# Fitting a nanobody to a helix and its flanking loops on a DUF5615 protein

The surface covered by this nanobody centred on a helix near the end of the target chain, where charged side chains sat beside exposed hydrophobic ones. It extended into the loop after the helix and across to a neighbouring strand and the start of the chain. The target was a DUF5615 domain-containing protein from Thermoprotei, possibly just one domain of it.

Target sequence: MHRVRLVFDIPCIGFARRYKRVLEAKGIEVIIPSDGVARHDLSLHAYAVSRNAIVVTTDKRFPDPKIVLPMYTKEGKKPKYEKWHTALMKELRRLRAGFNATDKSDPFHY

Starting nanobody: EVQLQASGGGLVQAGGSLRLSCAASGSNFRVYAMAWYRQSPGKERELVAKSSALFTHVADSVKGRFTISNDAAKNTVDLQMNSLKPEDTAVYYCNAVVSNADDPDGDLYHVWGQGTQVTVSS

Predicted structure:
Amino acid sequence: MHRVRLVFDIPCIGFARRYKRVLEAKGIEVIIPSDGVARHDLSLHAYAVSRNAIVVTTDKRFPDPKIVLPMYTKEGKKPKYEKWHTALMKELRRLRAGFNATDKSDPFHY
Amino acid sequence: EVQLQASGGGLVQAGGSLRLSCAASGSNFRVYAMAWYRQSPGKERELVAKSSALFTHVADSVKGRFTISNDAAKNTVDLQMNSLKPEDTAVYYCNAVVSNADDPDGDLYHVWGQGTQVTVSS
């Protein structure tokens, strides 16, 4: 089974560092890109693709595959990291559920 | 509504190659996984390969001969079929698992393509 790999965009690096152990305990590889390399969206995307990883970002325009965390709460404030953790885990569960759904589907079901 | 368009099937000699392609199109949807299935006359449908942003799987019966790849930005999935054998003869179906893009908690559901015939002659 292939391990889940996440590469974190700059706005998400603080979250990634704080939650690294929590995520790794769940079997998720956390990749924080080096600060020593100038990073642009295309470079980060290419890096993630080469490692079979999903970029975690706040930018809805970032190339797929990605997981987008909300930049603001409904109240207009930056979300607490606990809310980002909940959102991230929900998206990962949905991606896994979608992958697993193909095990039992009927080809003619609509 | 989401629609799948598959292409690339046909007739080929044993040992040959074919590439199937499938694209999901429509409005207001998000793809969670894409897959290829096949069905031969008198047999049940079987999974050939599946792919998502997280995982890839290829059935044991075609492992080493078939490769699945996807382009999440284009909502496409391809199946490269090499070293084809007569037993690979089947109708190949593309499948996508999707949700309504406006509903982050919405149900996941399957969308199916029409199928494309692959015939491998000895």
């Amino acid at each position: 089974m292939h391990r889940v790999r996440l590469v974190f965009d700059i706005p998400c690096i603080g979250f990634a560092r704080r939650y690294k152990r929590v995520l790794e305990a769940k079997g998720i590889e956390v990749i924080i890109p080096s600060d020593g390399v100038a990073r642009h969206d295309l470079s980060l995307h290419a890096y993630a693709v080469s490692r079979n990883a999903i970029v975690v970002t706040t930018d809805k325009r970032f190339p797929d595959p990605k997981i987008v965390l909300p930049m603001y709460t409904k109240e207009g404030k930056k979300p607490k990291y606990e809310k980002w953790h909940t959102a991230l885990m929900k998206e990962l569960r949905r991606l896994r559920a979608g992958f697993n759904a193909t095990d039992k589907s009927d080809p003619f079901h609509y | 509504e989401v629609q799948l368009q598959a292409s690339g099937g046909g007739l080929v000699q044993a040992g040959g190659s074919l590439r199937l392609s499938c694209a999901a199109s429509g409005s207001n949807f998000r793809v969670y996984a894409m897959a290829w299935y096949r069905q031969s006359p008198g047999k049940e449908r079987e999974l050939v390969a599946k792919s998502s942003a997280l995982f890839t799987h290829v059935a044991d019966s075609v492992k080493g001969r078939f490769t699945i790849s996807n382009d999440a930005a284009k909502n496409t999935v391809d199946l490269q079929m090499n070293s084809l054998k007569p037993e690979d003869t089947a109708v190949y179906y593309c499948n996508a698992v999707v949700s309504n893009a406006d509903d982050p908690d919405g149900d996941l559901y399957h969308v199916w393509g029409q199928g494309t015939q692959v015939t491998v002659s000895s």

Residues are numbered sequentially along each chain, without an antibody numbering scheme. All structures and binding outcomes here were computed, and none was checked by experiment.

In the starting model, the binder's CDR1 loop met target E91, R94 and L95. CDR2 covered a hydrophobic patch around target V4, I54 and F99, while CDR3 followed the helix from target K90 into the loop at A101. Each candidate was a set of swaps made to the parent sequence, meaning the best design up to that point.

## The hydrophobic patch and its charged rim

Candidate 1, R30->P with A53->L, was predicted to bind more loosely than the parent sequence. Binder R30 had formed a salt bridge with target E91, and A53 had rested against target I54 and P65. The variant could not be placed reliably. Proline removes the charge and restricts the backbone, a plausible cost, but the swaps were not tested separately.

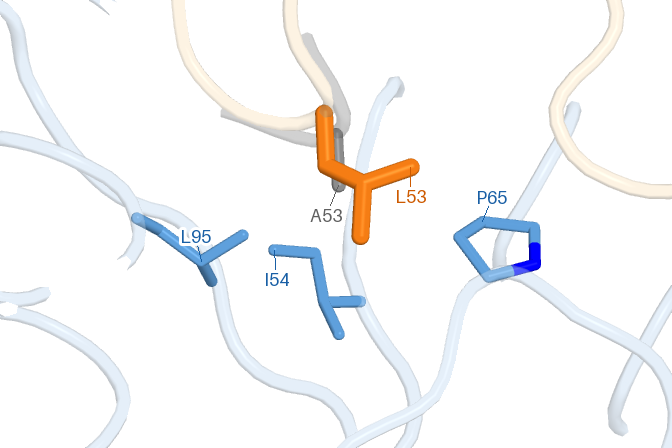
A53->L beside target I54, P65 and L95, with the old side chain gray, the new one orange and target residues blue. Here and below, any dashes link polar atoms that lie close in one sampled model; the description keeps to bonds found in a majority of the models.

Following A53->Y and D105->Y in candidate 2, predicted binding was essentially unaltered, and the parent stayed. Binder Y53 kept alanine's contacts, reached target L95 and hydrogen-bonded to target D64. In CDR3, Y105 lay against target K90 but gave up the salt bridge to it. Gains and losses may have cancelled.

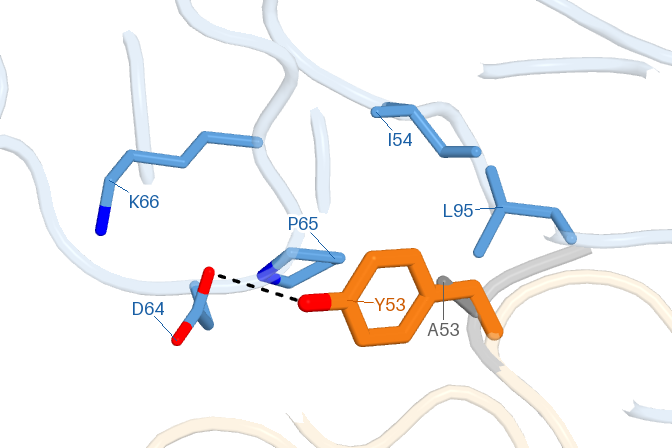
A53->Y among target I54, D64, P65 and L95.

Candidate 3, carrying S52->W and F55->Y in CDR2, was modelled as a weaker binder than its parent. Binder position 52 moved its contact from target F99 to L95, and Y55 gained a hydrogen bond to target R96. However, binder L54 lost target L95, and binder K50 lost its salt bridge to target D103. The bulky tryptophan may have crowded its neighbours.

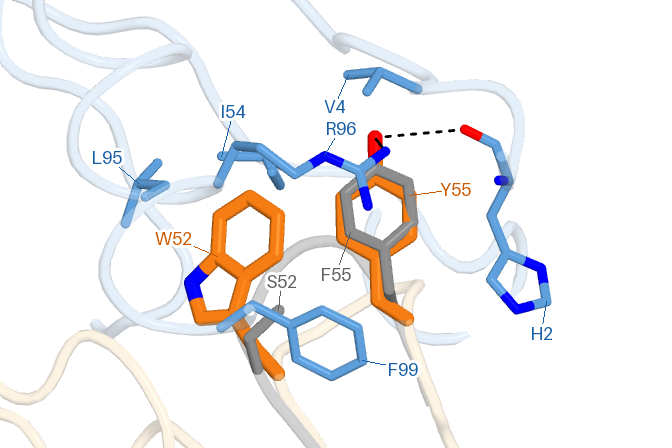
S52->W and F55->Y near target V4, L95, R96 and F99.

## The helix face around target R94

Against the parent sequence, candidate 4, with Y32->V and G106->S, lost heavily on predicted affinity. Binder Y32 in CDR1 had covered target R94 and L95 and hydrogen-bonded to that arginine, as had the backbone of G106 in CDR3. No dependable pose emerged. Valine lacks the ring's reach and serine lacks glycine's flexibility, so either could have been responsible.

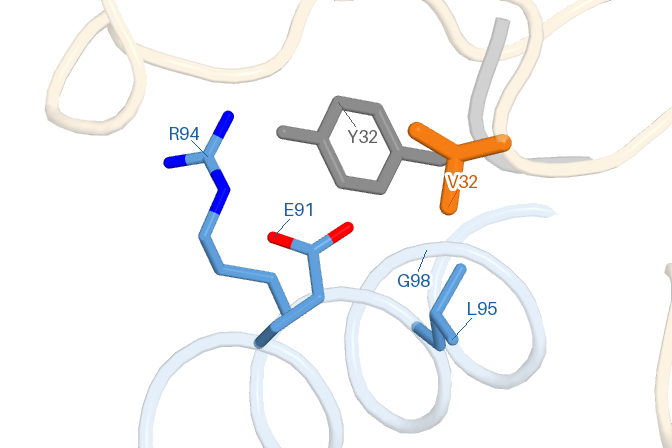
Y32->V facing target E91, R94, L95 and G98.

Candidate 5 paired Y32->D with N95->V, and the prediction was a large impairment. Binder N95, at the base of CDR3, had only grazed target T102. Again the complex was too uncertain to interpret. An aspartate might seem a natural partner for target R94, but it cannot replace a ring's broad surface against target L95.

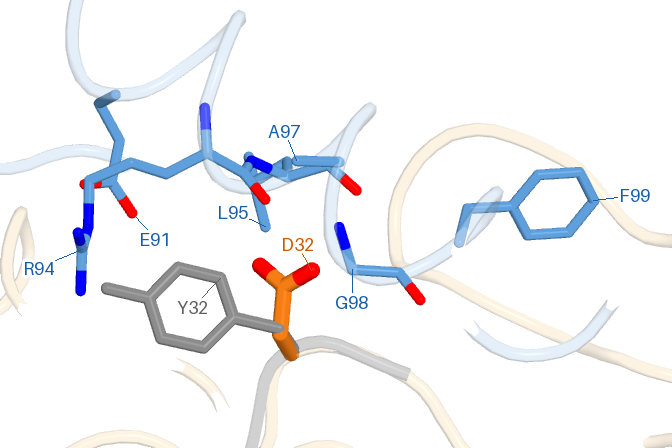
Y32->D laid onto the earlier design's pose, near target E91, R94 and L95.

## Around target L95 and F99

Candidate 6 combined S52->N, L54->M and V97->A, and its predicted binding was indistinguishable from the parent's. Binder N52 added a hydrogen bond to the backbone of target L95. Binder M54 kept target V4 and L95 while exchanging I54 for L92, and A97 in CDR3 still touched target G98. Methionine seemed a fair hydrophobic substitute for leucine, but nothing was carried forward.

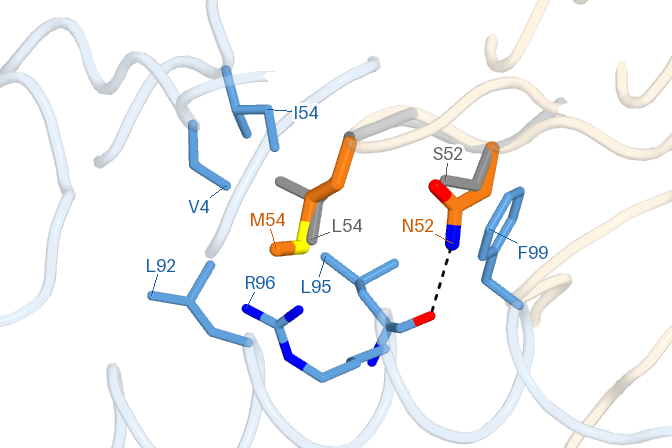
L54->M and S52->N beside target V4, L92, L95 and F99.

After H57->Y, V58->I and D103->N in candidate 7, computed binding was about the same, so the parent remained. Binder Y57 in CDR2 settled against target F99, which histidine had only brushed, while binder I58 and N103 made no lasting contact. Contacts lost elsewhere with target T102 and D103 may have offset the new packing.

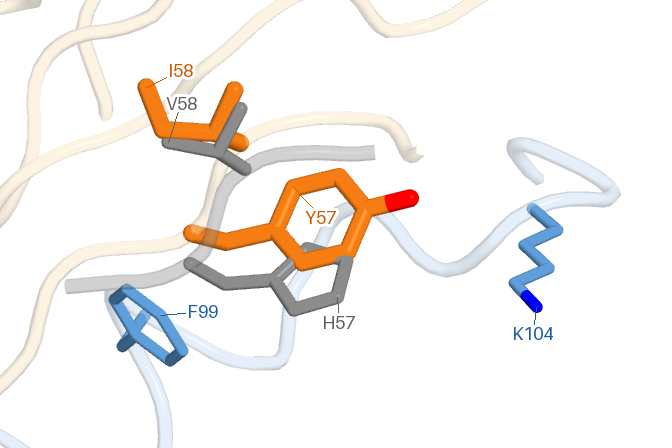
H57->Y and V58->I with target F99 and K104.

As a variant of the parent sequence, candidate 8, with A35->H and H57->K, was a stronger predicted binder and became the new parent. In CDR1, A35 had touched target T102, whereas H35 reached target F99 and hydrogen-bonded to the backbone of target G98. Binder K57 only skimmed F99, and binder Y37 and K50 lost polar contacts. The histidine made the more visible change, though the added charge at position 57 could also have mattered.

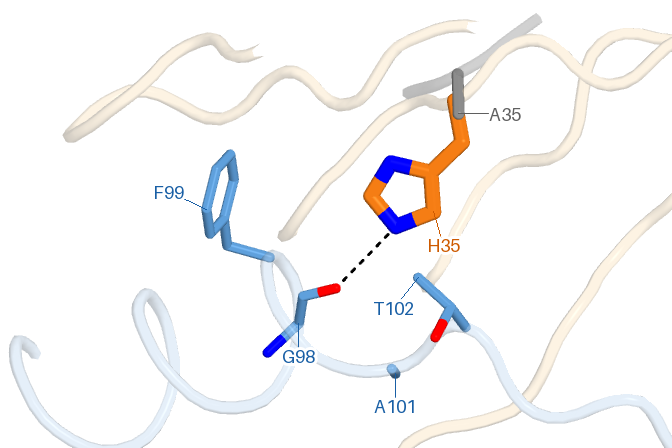
A35->H beside target G98, F99, A101 and T102.

Candidate 9, with Y32->F and F55->G, beat that parent on predicted affinity, and both swaps were kept. Binder F32 still covered target R94 and L95 without the hydrogen bond, suggesting that the ring mattered more than its hydroxyl. Binder G55 gave up most of phenylalanine's contact with target H2, V4 and F99. The contacts do not explain the gain, although glycine may have eased the CDR2 turn.

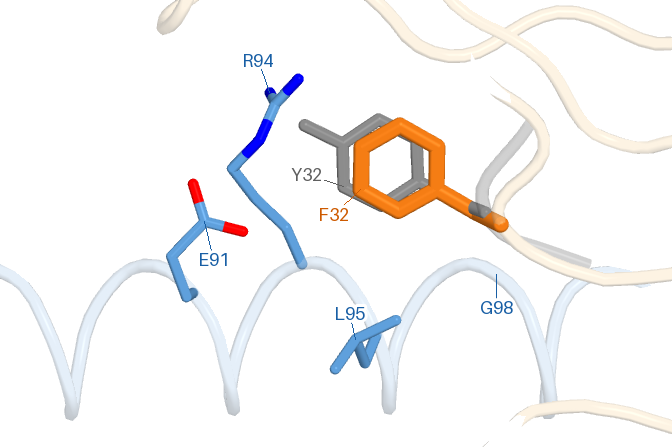
Y32->F against target E91, R94, L95 and G98.

## The binder loops on either side of the helix

For candidate 10, G106->V with Y109->I in CDR3, the prediction was an impairment. Binder V106 preserved the backbone hydrogen bond to target R94, and position 109 had no stable target contact before or after. The contacts offer little explanation, but this loop may need a backbone shape that glycine adopts more easily.

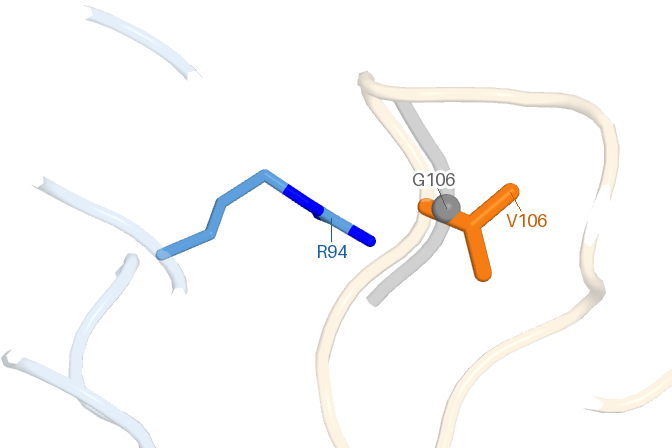
G106->V next to target R94.

Candidate 11 introduced F32->W, S52->Y and L54->Y, and was predicted to bind far more loosely than the parent. The original side chains had fitted against target R94, L95 and F99, with binder L54 also reaching target M1, V4 and R96. No trustworthy arrangement was found for the variant. Enlarging all three probably overfilled the space, though no single swap can be blamed.

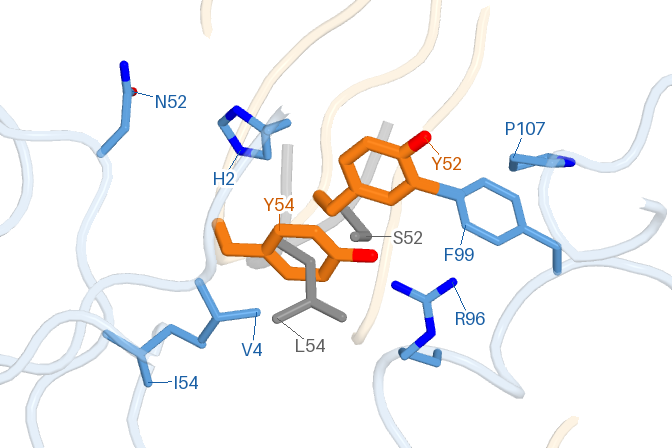
L54->Y and S52->Y near target H2, V4, I54, R96 and F99.

Following F32->Y and A53->L in candidate 12, modelled binding was effectively unchanged, and neither swap was kept. Binder Y32 hydrogen-bonded to target E91 and R94, while L53 extended from target I54 to P65 and L95. The extra contacts brought no evident benefit. Leucine's acceptance here hinted that proline had been the trouble in candidate 1, although the parents differed.

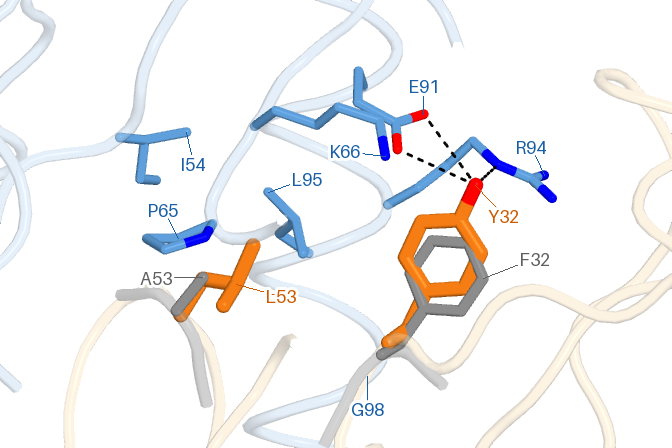
F32->Y and A53->L with target I54, P65, E91, R94 and L95.

Candidate 13, carrying R30->Q, D105->Y and D107->S, was a far weaker predicted binder than its parent. Binder Q30 reduced the salt bridge with target E91 to a hydrogen bond, and Y105 replaced the one with target K90 by simple packing. Binder position 107 had no regular partner either way. Since D105->Y had been part of a tie in candidate 2, losing R30, or both charge pairs together, seemed a likelier cause than that swap alone.

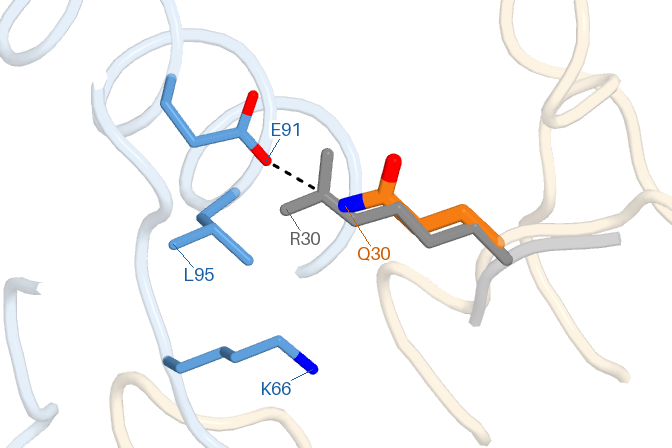
R30->Q near target K66, E91 and L95.

Against the parent sequence, candidate 14, with H35->F, L54->Q and D105->Y, lost badly on computed affinity. Its position on the target was unresolved. The swaps removed the side chains that had bonded to the backbone of target A101 and to target K90. They also put a polar amide where binder L54 had met target V4 and L95, probably a poor match for those hydrophobic residues.

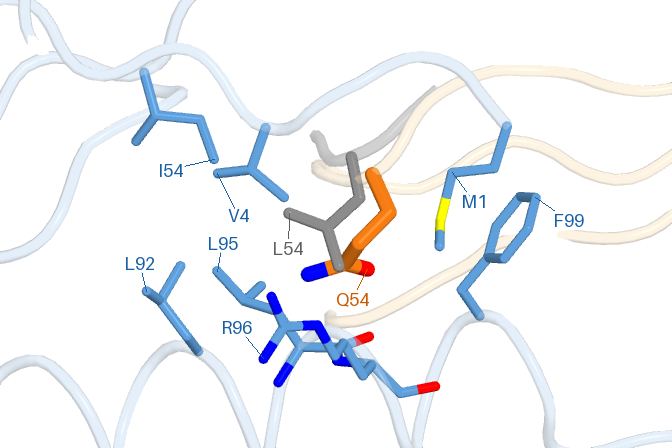
L54->Q laid onto the earlier design's pose, among target M1, V4, L95 and R96.

## The end of the helix and the loop beyond

Candidate 15 brought H35->A, S52->G and L108->F, a predicted improvement that made it the new parent. In CDR3, L108 had touched target A97, whereas F108 spread across target R94, A97, G98 and A101. Small residues like those alanines and glycine leave a shallow surface that suits a flat ring. Binder A35 and G52 largely withdrew from target F99, and binder A33 picked it up. The ring is an appealing explanation, but it was not tested alone.

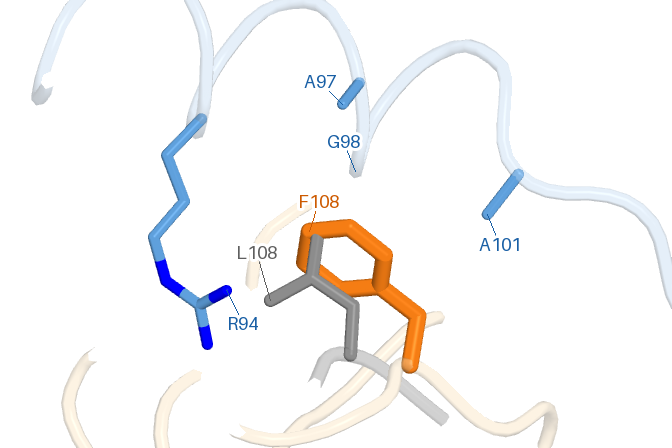
L108->F over target R94, A97, G98 and A101.

Candidate 16, K50->N with P104->G, came out looser than this parent in the prediction. In CDR2, N50 lost lysine's hydrogen bond to the backbone of target F99 and bonded to target T102 instead. In CDR3, G104 kept the backbone bond to target R94. Either the loss of lysine's reach or a floppier loop without proline could account for the decline.

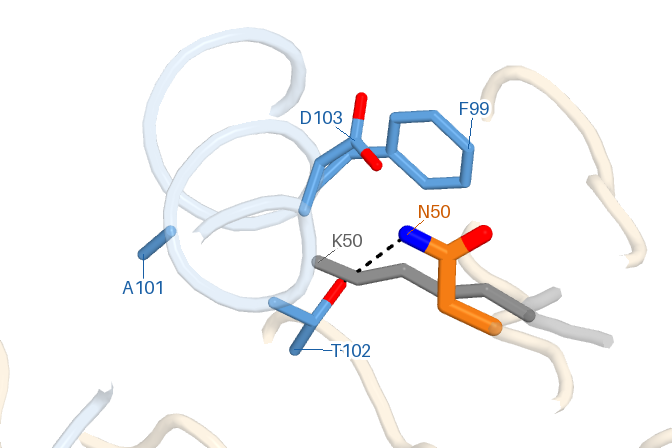
K50->N beside target F99, A101, T102 and D103.

Following K50->H, L54->A and F108->L in candidate 17, predicted binding was sharply reduced. The nanobody shifted on the target, and binder H50 bonded to target T102 in place of the F99 backbone. Binder A54 lost target H2 and V4, while L108 retained only target A97. Loosening several anchors at once probably allowed the shift.

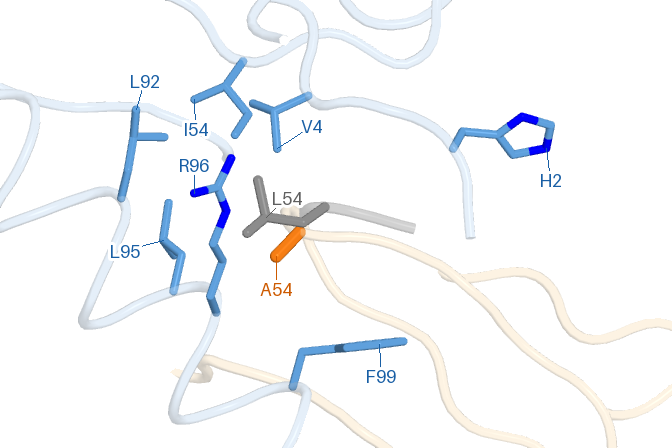
L54->A near target H2, V4, L95 and R96.

## What this surface wants from a binder

The best design overall was candidate 15, predicted to bind far better than the start, with a confidently modelled interface. It carried Y32->F, S52->G, F55->G, H57->K and L108->F, with position 35 back at alanine.

Final nanobody: EVQLQASGGGLVQAGGSLRLSCAASGSNFRVFAMAWYRQSPGKERELVAKSGALGTKVADSVKGRFTISNDAAKNTVDLQMNSLKPEDTAVYYCNAVVSNADDPDGDFYHVWGQGTQVTVSS

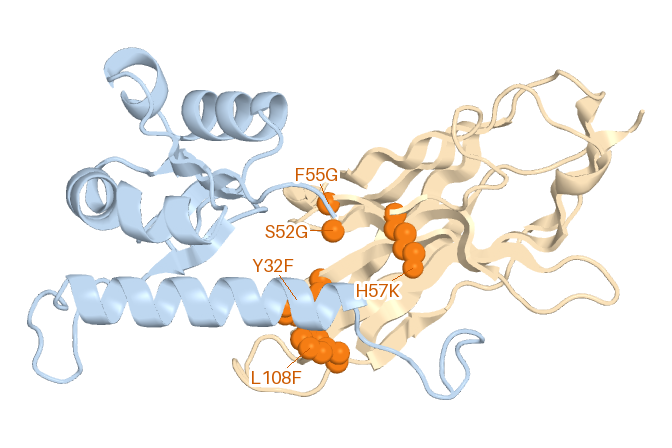
The final complex, with the target pale blue, the binder pale orange and side chains that differ from the start as orange spheres.

Because every candidate combined swaps, the preferences at single positions are inferences. The predictions favored aromatic rings along the helix: phenylalanine or tyrosine at binder position 32, over target R94 and L95, and phenylalanine at binder 108, over target A97, G98 and A101. At binder 54 they favored leucine or methionine against target V4 and L95. Nearby, glycine suited binder positions 52 and 55, and enlarging A53 brought no gain.

Around that core, the predictions favored keeping binder R30 and D105 opposite target E91 and K90, and binder K50 within reach of the target F99 backbone. They also favored retaining P104 and G106, whose stretch of CDR3 backbone held target R94.

The choices to avoid were those seen only in candidates with weaker predicted binding: valine, aspartate or tryptophan at binder 32, large aromatics at 52, alanine, glutamine or tyrosine at 54, and the replacements tried for R30, K50, P104 and G106.